# Shaping an antibody against RBM12

A tyrosine on a strand of human RNA-binding protein 12 (RBM12) marks the site explored here, alongside a phenylalanine and several polar and positively charged residues. All structures and binding outcomes below are computed predictions, not laboratory measurements.

Target sequence: FCVYLKGLPFEAENKHVIDFFKKLDIVEDSIYIAYGPNGKATGEGFVEFRNEADYKAALCRHKQYMGNRFIQVHPITK

Starting antibody Fv: VH: QVQLVQSGAEVKKPGASVKVSCKASGYTFTDYYMNWVRQAPRQGLEWMGMINPSGGDTYLNQKFKDRVTMTRDTSTSTVYMELSSLRSEDTAVYYCARSYWDTGEYYFDYWGQGTLVTVSS VL: DIVMTQTPLSLSVTPGQPASISCRSSQSLLYSDGETYFYWYLHKPGQPPQLLIYEVSNRFSGVPDRFSGSGSGTDFTLKISRVEAEDVGVYYCMQSIELPYTFGGGTKVEIK

Predicted complex (target, then binder):
Amino acid sequence: FCVYLKGLPFEAENKHVIDFFKKLDIVEDSIYIAYGPNGKATGEGFVEFRNEADYKAALCRHKQYMGNRFIQVHPITK
Amino acid sequence: QVQLVQSGAEVKKPGASVKVSCKASGYTFTDYYMNWVRQAPRQGLEWMGMINPSGGDTYLNQKFKDRVTMTRDTSTSTVYMELSSLRSEDTAVYYCARSYWDTGEYYFDYWGQGTLVTVSS
Amino acid sequence: DIVMTQTPLSLSVTPGQPASISCRSSQSLLYSDGETYFYWYLHKPGQPPQLLIYEVSNRFSGVPDRFSGSGSGTDFTLKISRVEAEDVGVYYCMQSIELPYTFGGGTKVEIK
Repeated sequence: FCVYLKGLPFEAENKHVIDFFKKLDIVEDSIYIAYGPNGKATGEGFVEFRNEADYKAALCRHKQYMGNRFIQVHPITK
Repeated sequence: QVQLVQSGAEVKKPGASVKVSCKASGYTFTDYYMNWVRQAPRQGLEWMGMINPSGGDTYLNQKFKDRVTMTRDTSTSTVYMELSSLRSEDTAVYYCARSYWDTGEYYFDYWGQGTLVTVSS
Repeated sequence: DIVMTQTPLSLSVTPGQPASISCRSSQSLLYSDGETYFYWYLHKPGQPPQLLIYEVSNRFSGVPDRFSGSGSGTDFTLKISRVEAEDVGVYYCMQSIELPYTFGGGTKVEIK
């Protein structure tokens, strides 16, 4: 039960992803934030949820804000 | 067929509060953010914030964060913006405007008719 | 906050002549999804603002094709190929890449 994230702020850290999905049962060790060659976040990320109910709830947070930037939450297909 | 109908003009004294309503019709109320934008006399447009009517979450312009409350009533498809501690510079026309929260676009496609709020001694 | 700077502040245009309005943002409006969150609105006298152009260059439903938008990154232009009397009003650019959403200061277009 994995989602793909777009629009992460340059300063995004795992704690910000955890807070964005607060009240959902995330696999914290699965959090991945992509960084470019300059060491800055590319805006992409990945996170896994422990159950289908929390995965579906996570998709409903699409276009909600992390700080001043909205976050896209997309399903990952096989 | 989409309509946003706002409450009528108001005259207030400094220090008072005003609550402007915006009743939505012609669409699924919970599918769109509702934004508030104001224009003071001879000034440009200023975004005040928005509310996601699905859960009631708000995102406020920090300029107003301590003075603005946005709420909604899903049973009447109505949003409210309350501005407290009014000052003369809050004299403006206040607009509600919808934007779609579930797509890649945050633009204001339909606007209410505007509500004039006058703050004077 | 992202500052949106419009030029000119006003235009006085002979009917049927072209008009051009510029908007510059203080930072790139290109999002990680490849989209640019930049818009043009027109505020006609006695009416609420109306959307003209979304995502730089796309005309909103019902907007005449004499309106065209262009630009990228931080520099954007609205062109009216032949100004008509109904085009009178104040034009605003806006960004929605980052909170708070911000508008340009406006460009007043008049017929002379």

Numbering is sequential along each chain. Initially, heavy-chain Met50 and Tyr59 and light-chain Leu99 and Tyr101 surround target Tyr65, while heavy-chain Tyr106 and light-chain Tyr31 and Tyr37 meet target Phe70. Each round is compared with the parent, the best design so far.

## Around target Lys63, Gln64 and Tyr65

Should I worry about heavy-chain Tyr33Glu/light-chain Tyr101Ala?

No, predicted binding is about the same, and the parent stays. Glu33 gives up faint contact with target Lys63 and Gln64, and Ala101 loses the hydrogen bond to target Tyr65. Some packing on target Phe70 and Asn68 also goes, so the contacts do not explain the tolerance.

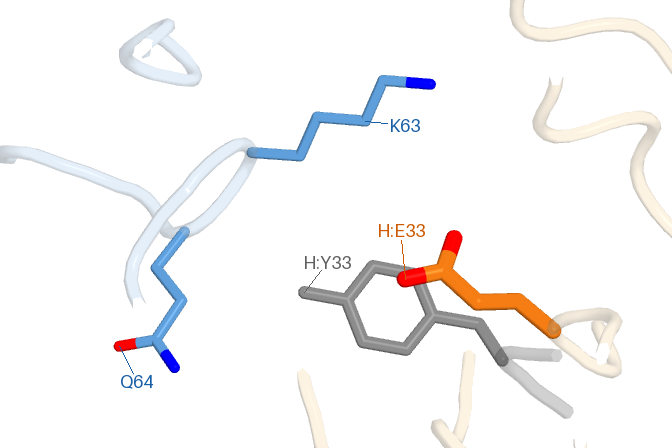
Heavy-chain Tyr33Glu near target Lys63 and Gln64, with the old side chain gray, the new one orange and target residues blue. In every panel, a dashed line is a polar contact in that particular model; the text follows the consensus of the predictions, so the two can differ.

I need a binder at least as good as the parent. Does heavy-chain Asp31Ser/Gly104Asp qualify?

Yes, it is predicted to match the parent, though not replace it. Position 31 has no steady target contact either way. Asp104 grazes target Lys63, as glycine did, and also Gln72, but forms no salt bridge. Heavy-chain Glu105 gains a backbone hydrogen bond to that lysine, perhaps offsetting packing lost between heavy-chain Tyr106 and target Phe70.

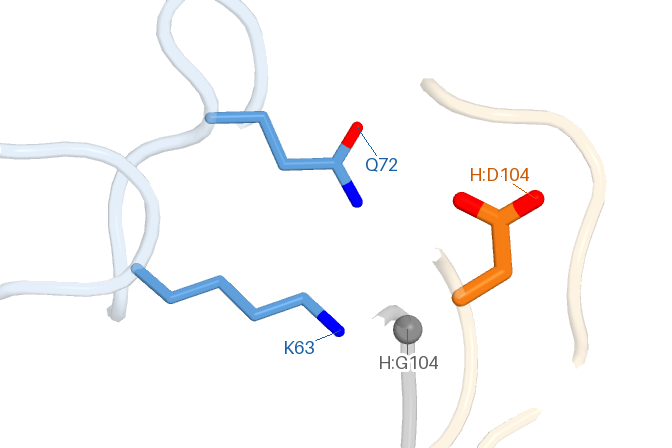
Heavy-chain Gly104Asp near target Lys63 and Gln72.

Should heavy-chain Tyr59Arg/light-chain Ser96Gly be avoided?

Not necessarily: the pair is predicted to be neutral, and the parent stays. Tyr59 rests against target Tyr65 in the parent, and Ser96 brushes target Phe70. The variant cannot be placed reliably, so its contacts are unknown.

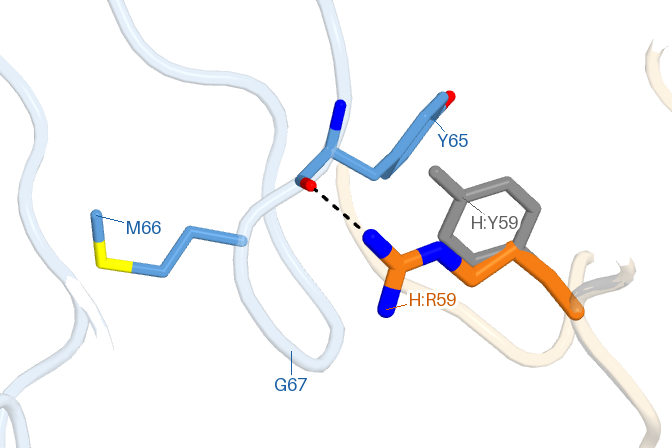
Heavy-chain Tyr59Arg near target Tyr65, Met66 and Gly67, with the parent overlaid on the new pose.

Will heavy-chain Asn52Asp/Tyr59Arg bind the target worse?

Yes, predicted binding weakens, and the pair is dropped. Asn52 lightly touches target Gln64 in the parent, and the new pose is uncertain. Arg59 also appears in the previous, neutral round, so the negative charge at 52 is a plausible but unproven cause.

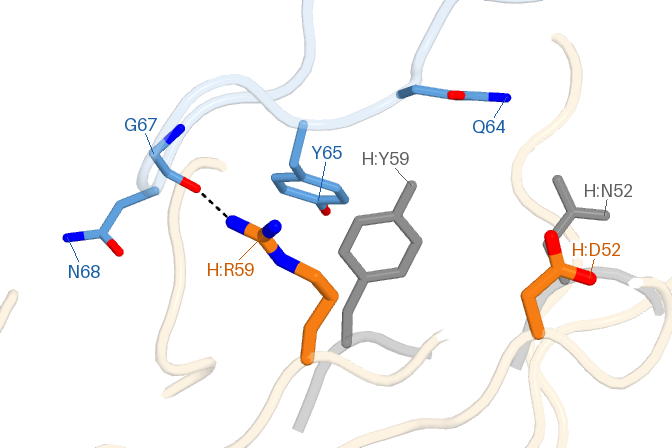
Heavy-chain Asn52Asp/Tyr59Arg near target Gln64, Tyr65, Gly67 and Asn68.

Is heavy-chain Tyr59Arg/Asp102Ser cause for worry?

No, it is expected to enhance binding and becomes the parent. Arg59 keeps the packing against target Tyr65 and adds hydrogen bonds to the backbone of target Tyr65 and Gly67. Arginine suits this role, with a long stem for packing and a tip that donates hydrogen bonds. Ser102 loses aspartate's faint contact with target His62, while neighboring heavy-chain Trp101 gains packing and a backbone hydrogen bond with target Gln64. Light-chain hydrogen bonds also rearrange. Since Arg59 brings no gain with its earlier partners, the combination may matter.

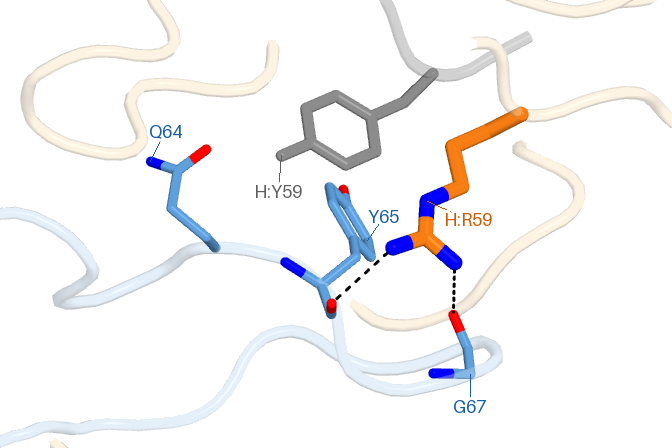
Heavy-chain Tyr59Arg near target Gln64, Tyr65 and Gly67.

Does heavy-chain Arg59Thr clear the bar set by this parent?

No, it is predicted to fall far short, so Arg59 stays. No dependable pose emerges, but threonine is probably too short to lie along target Tyr65 and reach the backbone as arginine does.

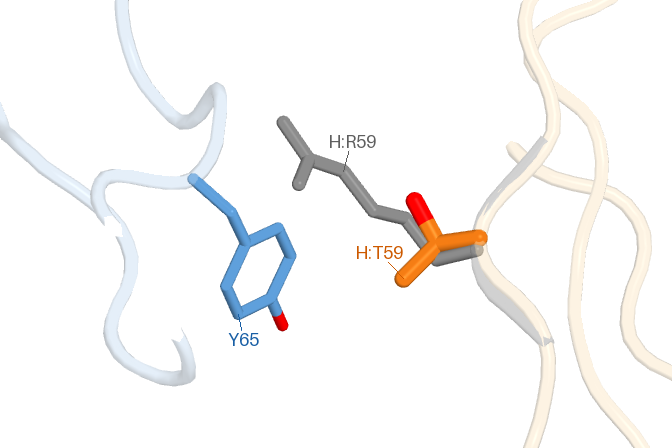
Heavy-chain Arg59Thr near target Tyr65, with the parent overlaid on the new pose.

## The CDR-H3 loop and its neighbors

Should I avoid heavy-chain Ser102Asp/Glu105Tyr?

Yes, computed binding drops sharply, and the parent stays. Neither Ser102 nor Glu105 steadily touches the target, and the variant's placement is unreliable, so contacts offer no explanation.

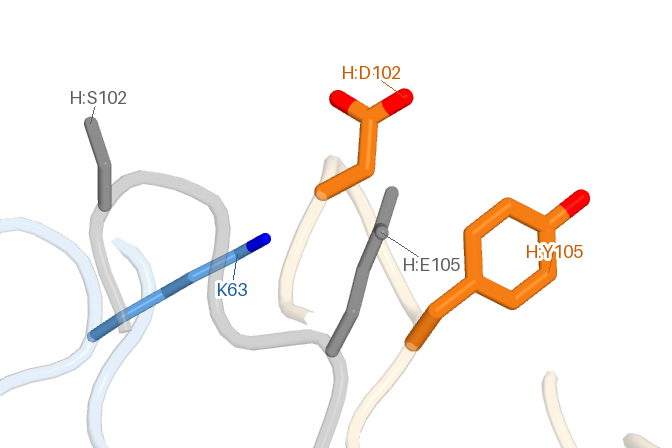
Heavy-chain Ser102Asp/Glu105Tyr near target Lys63, with the parent overlaid on the new pose.

Is heavy-chain Tyr33Trp/Ser102Asp going to bind worse?

Yes, far worse in the prediction, and it is set aside. Tyr33 skims target Gln64 and Tyr65 in the parent. A larger ring might crowd them, but the pose is uncertain and the returning aspartate could equally be responsible.

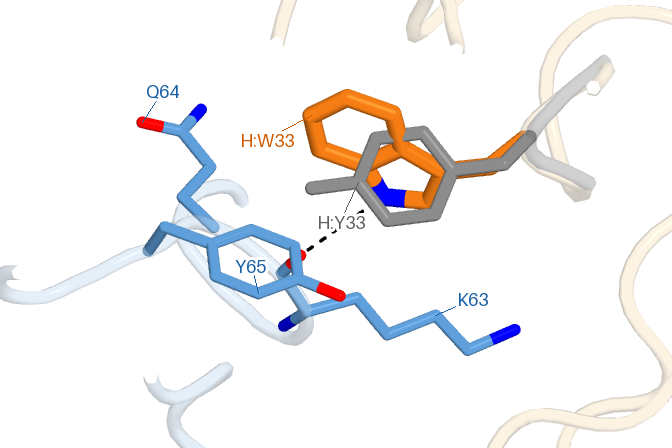
Heavy-chain Tyr33Trp near target Lys63, Gln64 and Tyr65, with the parent overlaid on the new pose.

Should I be concerned about heavy-chain Ser99His/Ser102Asp?

Yes, binding is predicted to worsen greatly, so both serines stay. Neither has a steady target contact, and their replacements cannot be placed with confidence. Asp102 is common to these three losses, which makes it a suspect, although it is not changed alone.

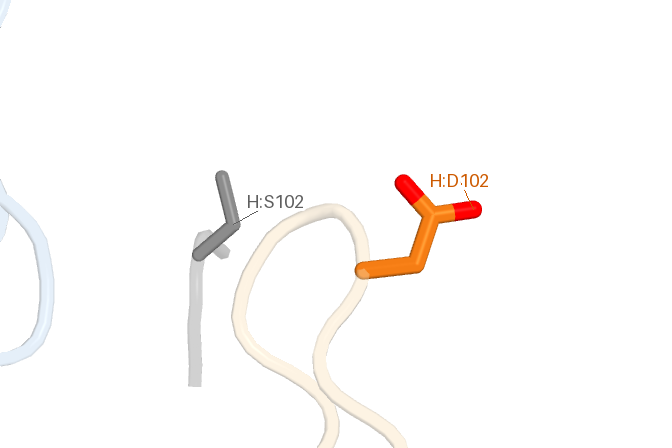
Heavy-chain Ser102Asp, with the parent overlaid on the new pose and no target residue close enough to draw.

I want to match the parent at least. Does light-chain Glu98Leu manage that?

No, its predicted binding is far weaker, so Glu98 stays. This CDR-L3 glutamate lies against target Arg69 and forms a salt bridge with it. The new pose is unresolved, but leucine cannot supply that charge pairing, which likely explains the loss.

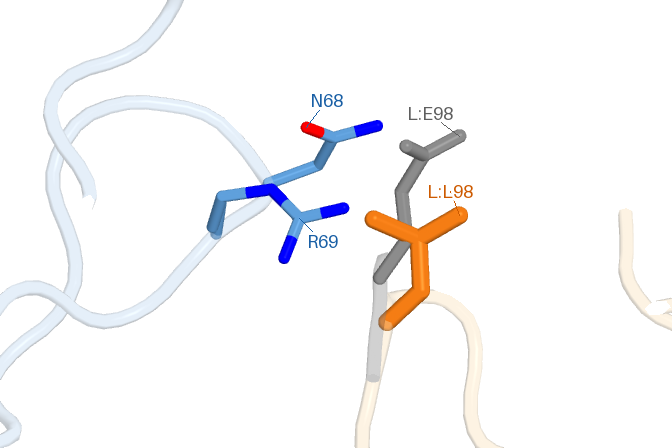
Light-chain Glu98Leu near target Asn68 and Arg69.

Is heavy-chain Ser102Pro a substitution to avoid?

No, it boosts predicted binding and is carried forward. Where serine has no steady contact, proline grazes target His62 and Gln64, while light-chain Ile97 loses its packing against target Arg69. These changes hardly explain the gain. Proline restricts the backbone and may hold CDR-H3 in a shape that fits the site.

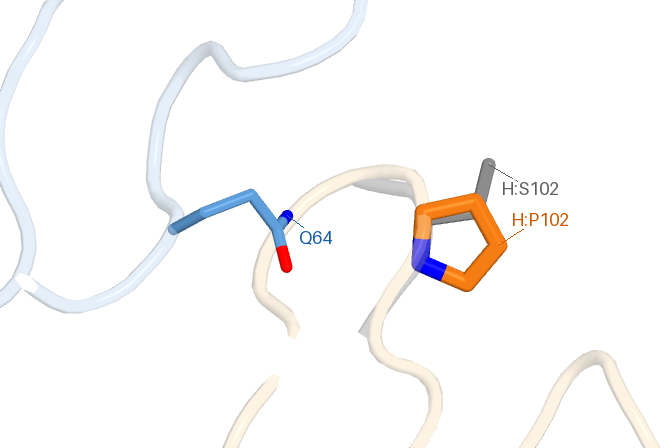
Heavy-chain Ser102Pro near target Gln64.

## The CDR-L1 loop and the interface rim

Will heavy-chain Tyr100Gly/light-chain Ser32Thr weaken binding?

Yes, a large loss is predicted, and the parent stays. Thr32 keeps serine's backbone hydrogen bond to target Lys6 and its hydrogen bond to target Gln72. Position 100 has no steady target contact either way, yet adjacent heavy-chain Trp101 loses its hold on target Gln64, which heavy-chain Thr103 now touches. Flexible glycine may let the loop shift.

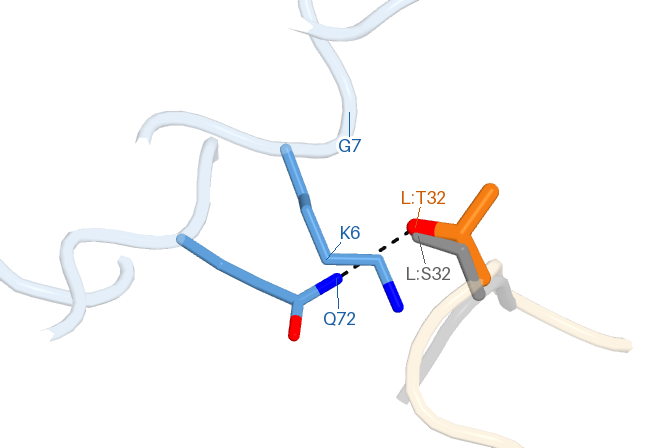
Light-chain Ser32Thr near target Lys6, Gly7 and Gln72.

Should light-chain Tyr31Val worry me?

Yes, modelled binding is much worse, so Tyr31 stays. Its ring rests against target Gly7, Phe70 and Gln72, and it hydrogen-bonds to the Phe70 backbone. The variant's pose is uncertain, but valine has neither ring nor hydroxyl and probably cannot fill either role.

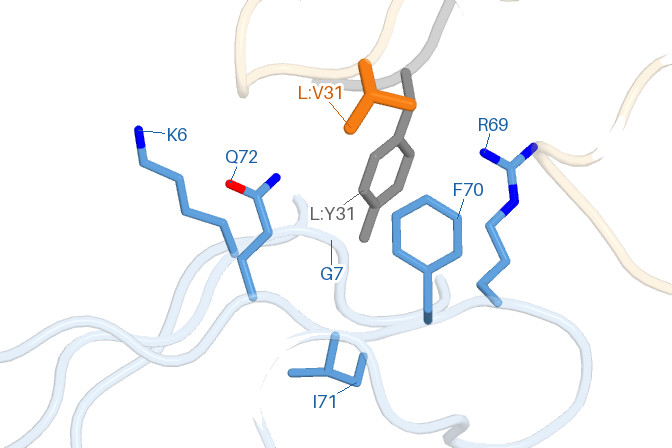
Light-chain Tyr31Val near target residues including Gly7, Phe70 and Gln72.

Does heavy-chain Pro102Asp/light-chain Asp33Glu measure up to the parent?

No, it falls far short in the prediction and is dropped. It removes the proline beside target His62 and Gln64 and lengthens Asp33, which forms a salt bridge with target Lys63 in the parent. Either substitution could hurt, and there is no reliable pose to help separate them.

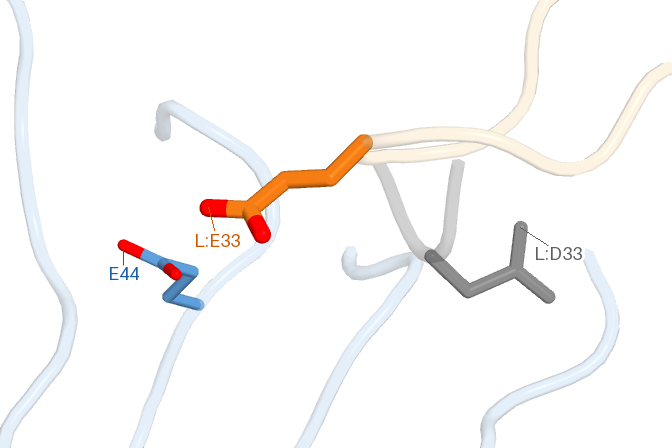
Light-chain Asp33Glu near target Glu44, with the parent overlaid on the new pose.

Should heavy-chain Gly55Glu/Asp57Glu with light-chain Gln27Glu/Ser32Thr be avoided?

No, predicted binding improves slightly, and all four are kept. Neither heavy-chain position steadily contacts the target, before or after. Glu27 only brushes target Arg69, as glutamine did, and Thr32 preserves the hydrogen bonds to target Lys6 and Gln72. Added negative charge may suit this lysine- and arginine-bearing site, but no single substitution can be credited. Thr32's presence here also suggests that heavy-chain Gly100 drives the loss when those two are paired.

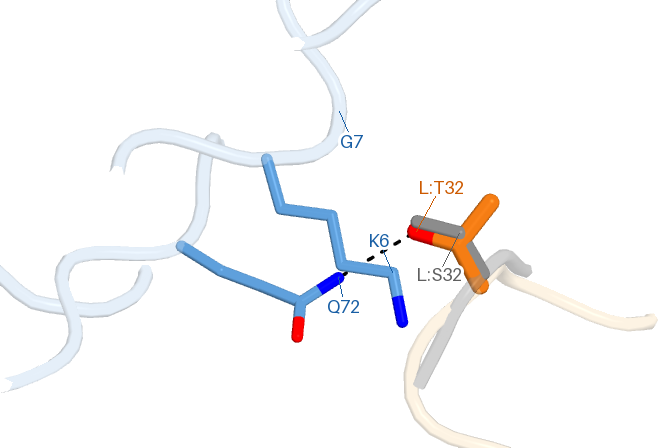
Light-chain Ser32Thr near target Lys6, Gly7 and Gln72.

## The whole interface

The best design carries heavy-chain Gly55Glu/Asp57Glu/Tyr59Arg/Asp102Pro and light-chain Gln27Glu/Ser32Thr. It is predicted to bind far better than the start, with moderate confidence in its modelled interface.

Final sequence: VH: QVQLVQSGAEVKKPGASVKVSCKASGYTFTDYYMNWVRQAPRQGLEWMGMINPSEGETRLNQKFKDRVTMTRDTSTSTVYMELSSLRSEDTAVYYCARSYWPTGEYYFDYWGQGTLVTVSS VL: DIVMTQTPLSLSVTPGQPASISCRSSESLLYTDGETYFYWYLHKPGQPPQLLIYEVSNRFSGVPDRFSGSGSGTDFTLKISRVEAEDVGVYYCMQSIELPYTFGGGTKVEIK

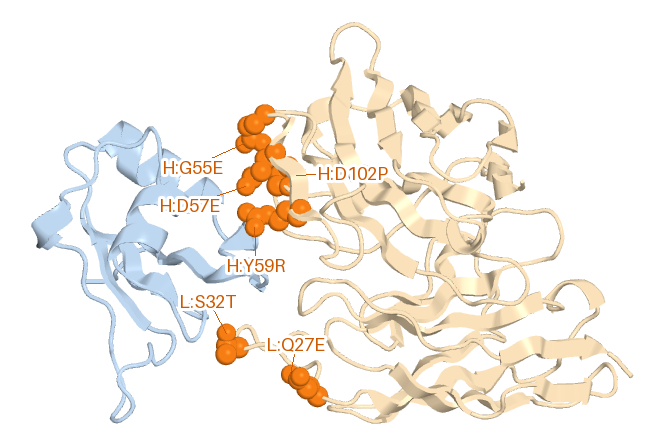
The final complex, with the target pale blue, the binder pale orange and side chains that differ from the start as orange spheres.

The predictions favor surrounding target Tyr65 with hydrophobic side chains, here heavy-chain Met50 and Tyr106 and light-chain Leu99, plus heavy-chain Arg59 to reach the nearby backbone. Target Phe70 suits aromatic partners, notably light-chain Tyr31. Light-chain Glu98 and Asp33 supply negative charges for target Arg69 and Lys63, respectively, while a small hydroxyl side chain at light-chain 32 serves target Gln72. In the heavy chain, Trp101 engages target Gln64, perhaps supported by Tyr100 and Pro102.

The predictions argue against threonine at heavy-chain 59, valine at light-chain 31 and leucine at light-chain 98. On the weaker evidence of paired substitutions, they also discourage aspartate at heavy-chain 52 or 102 and glycine at heavy-chain 100.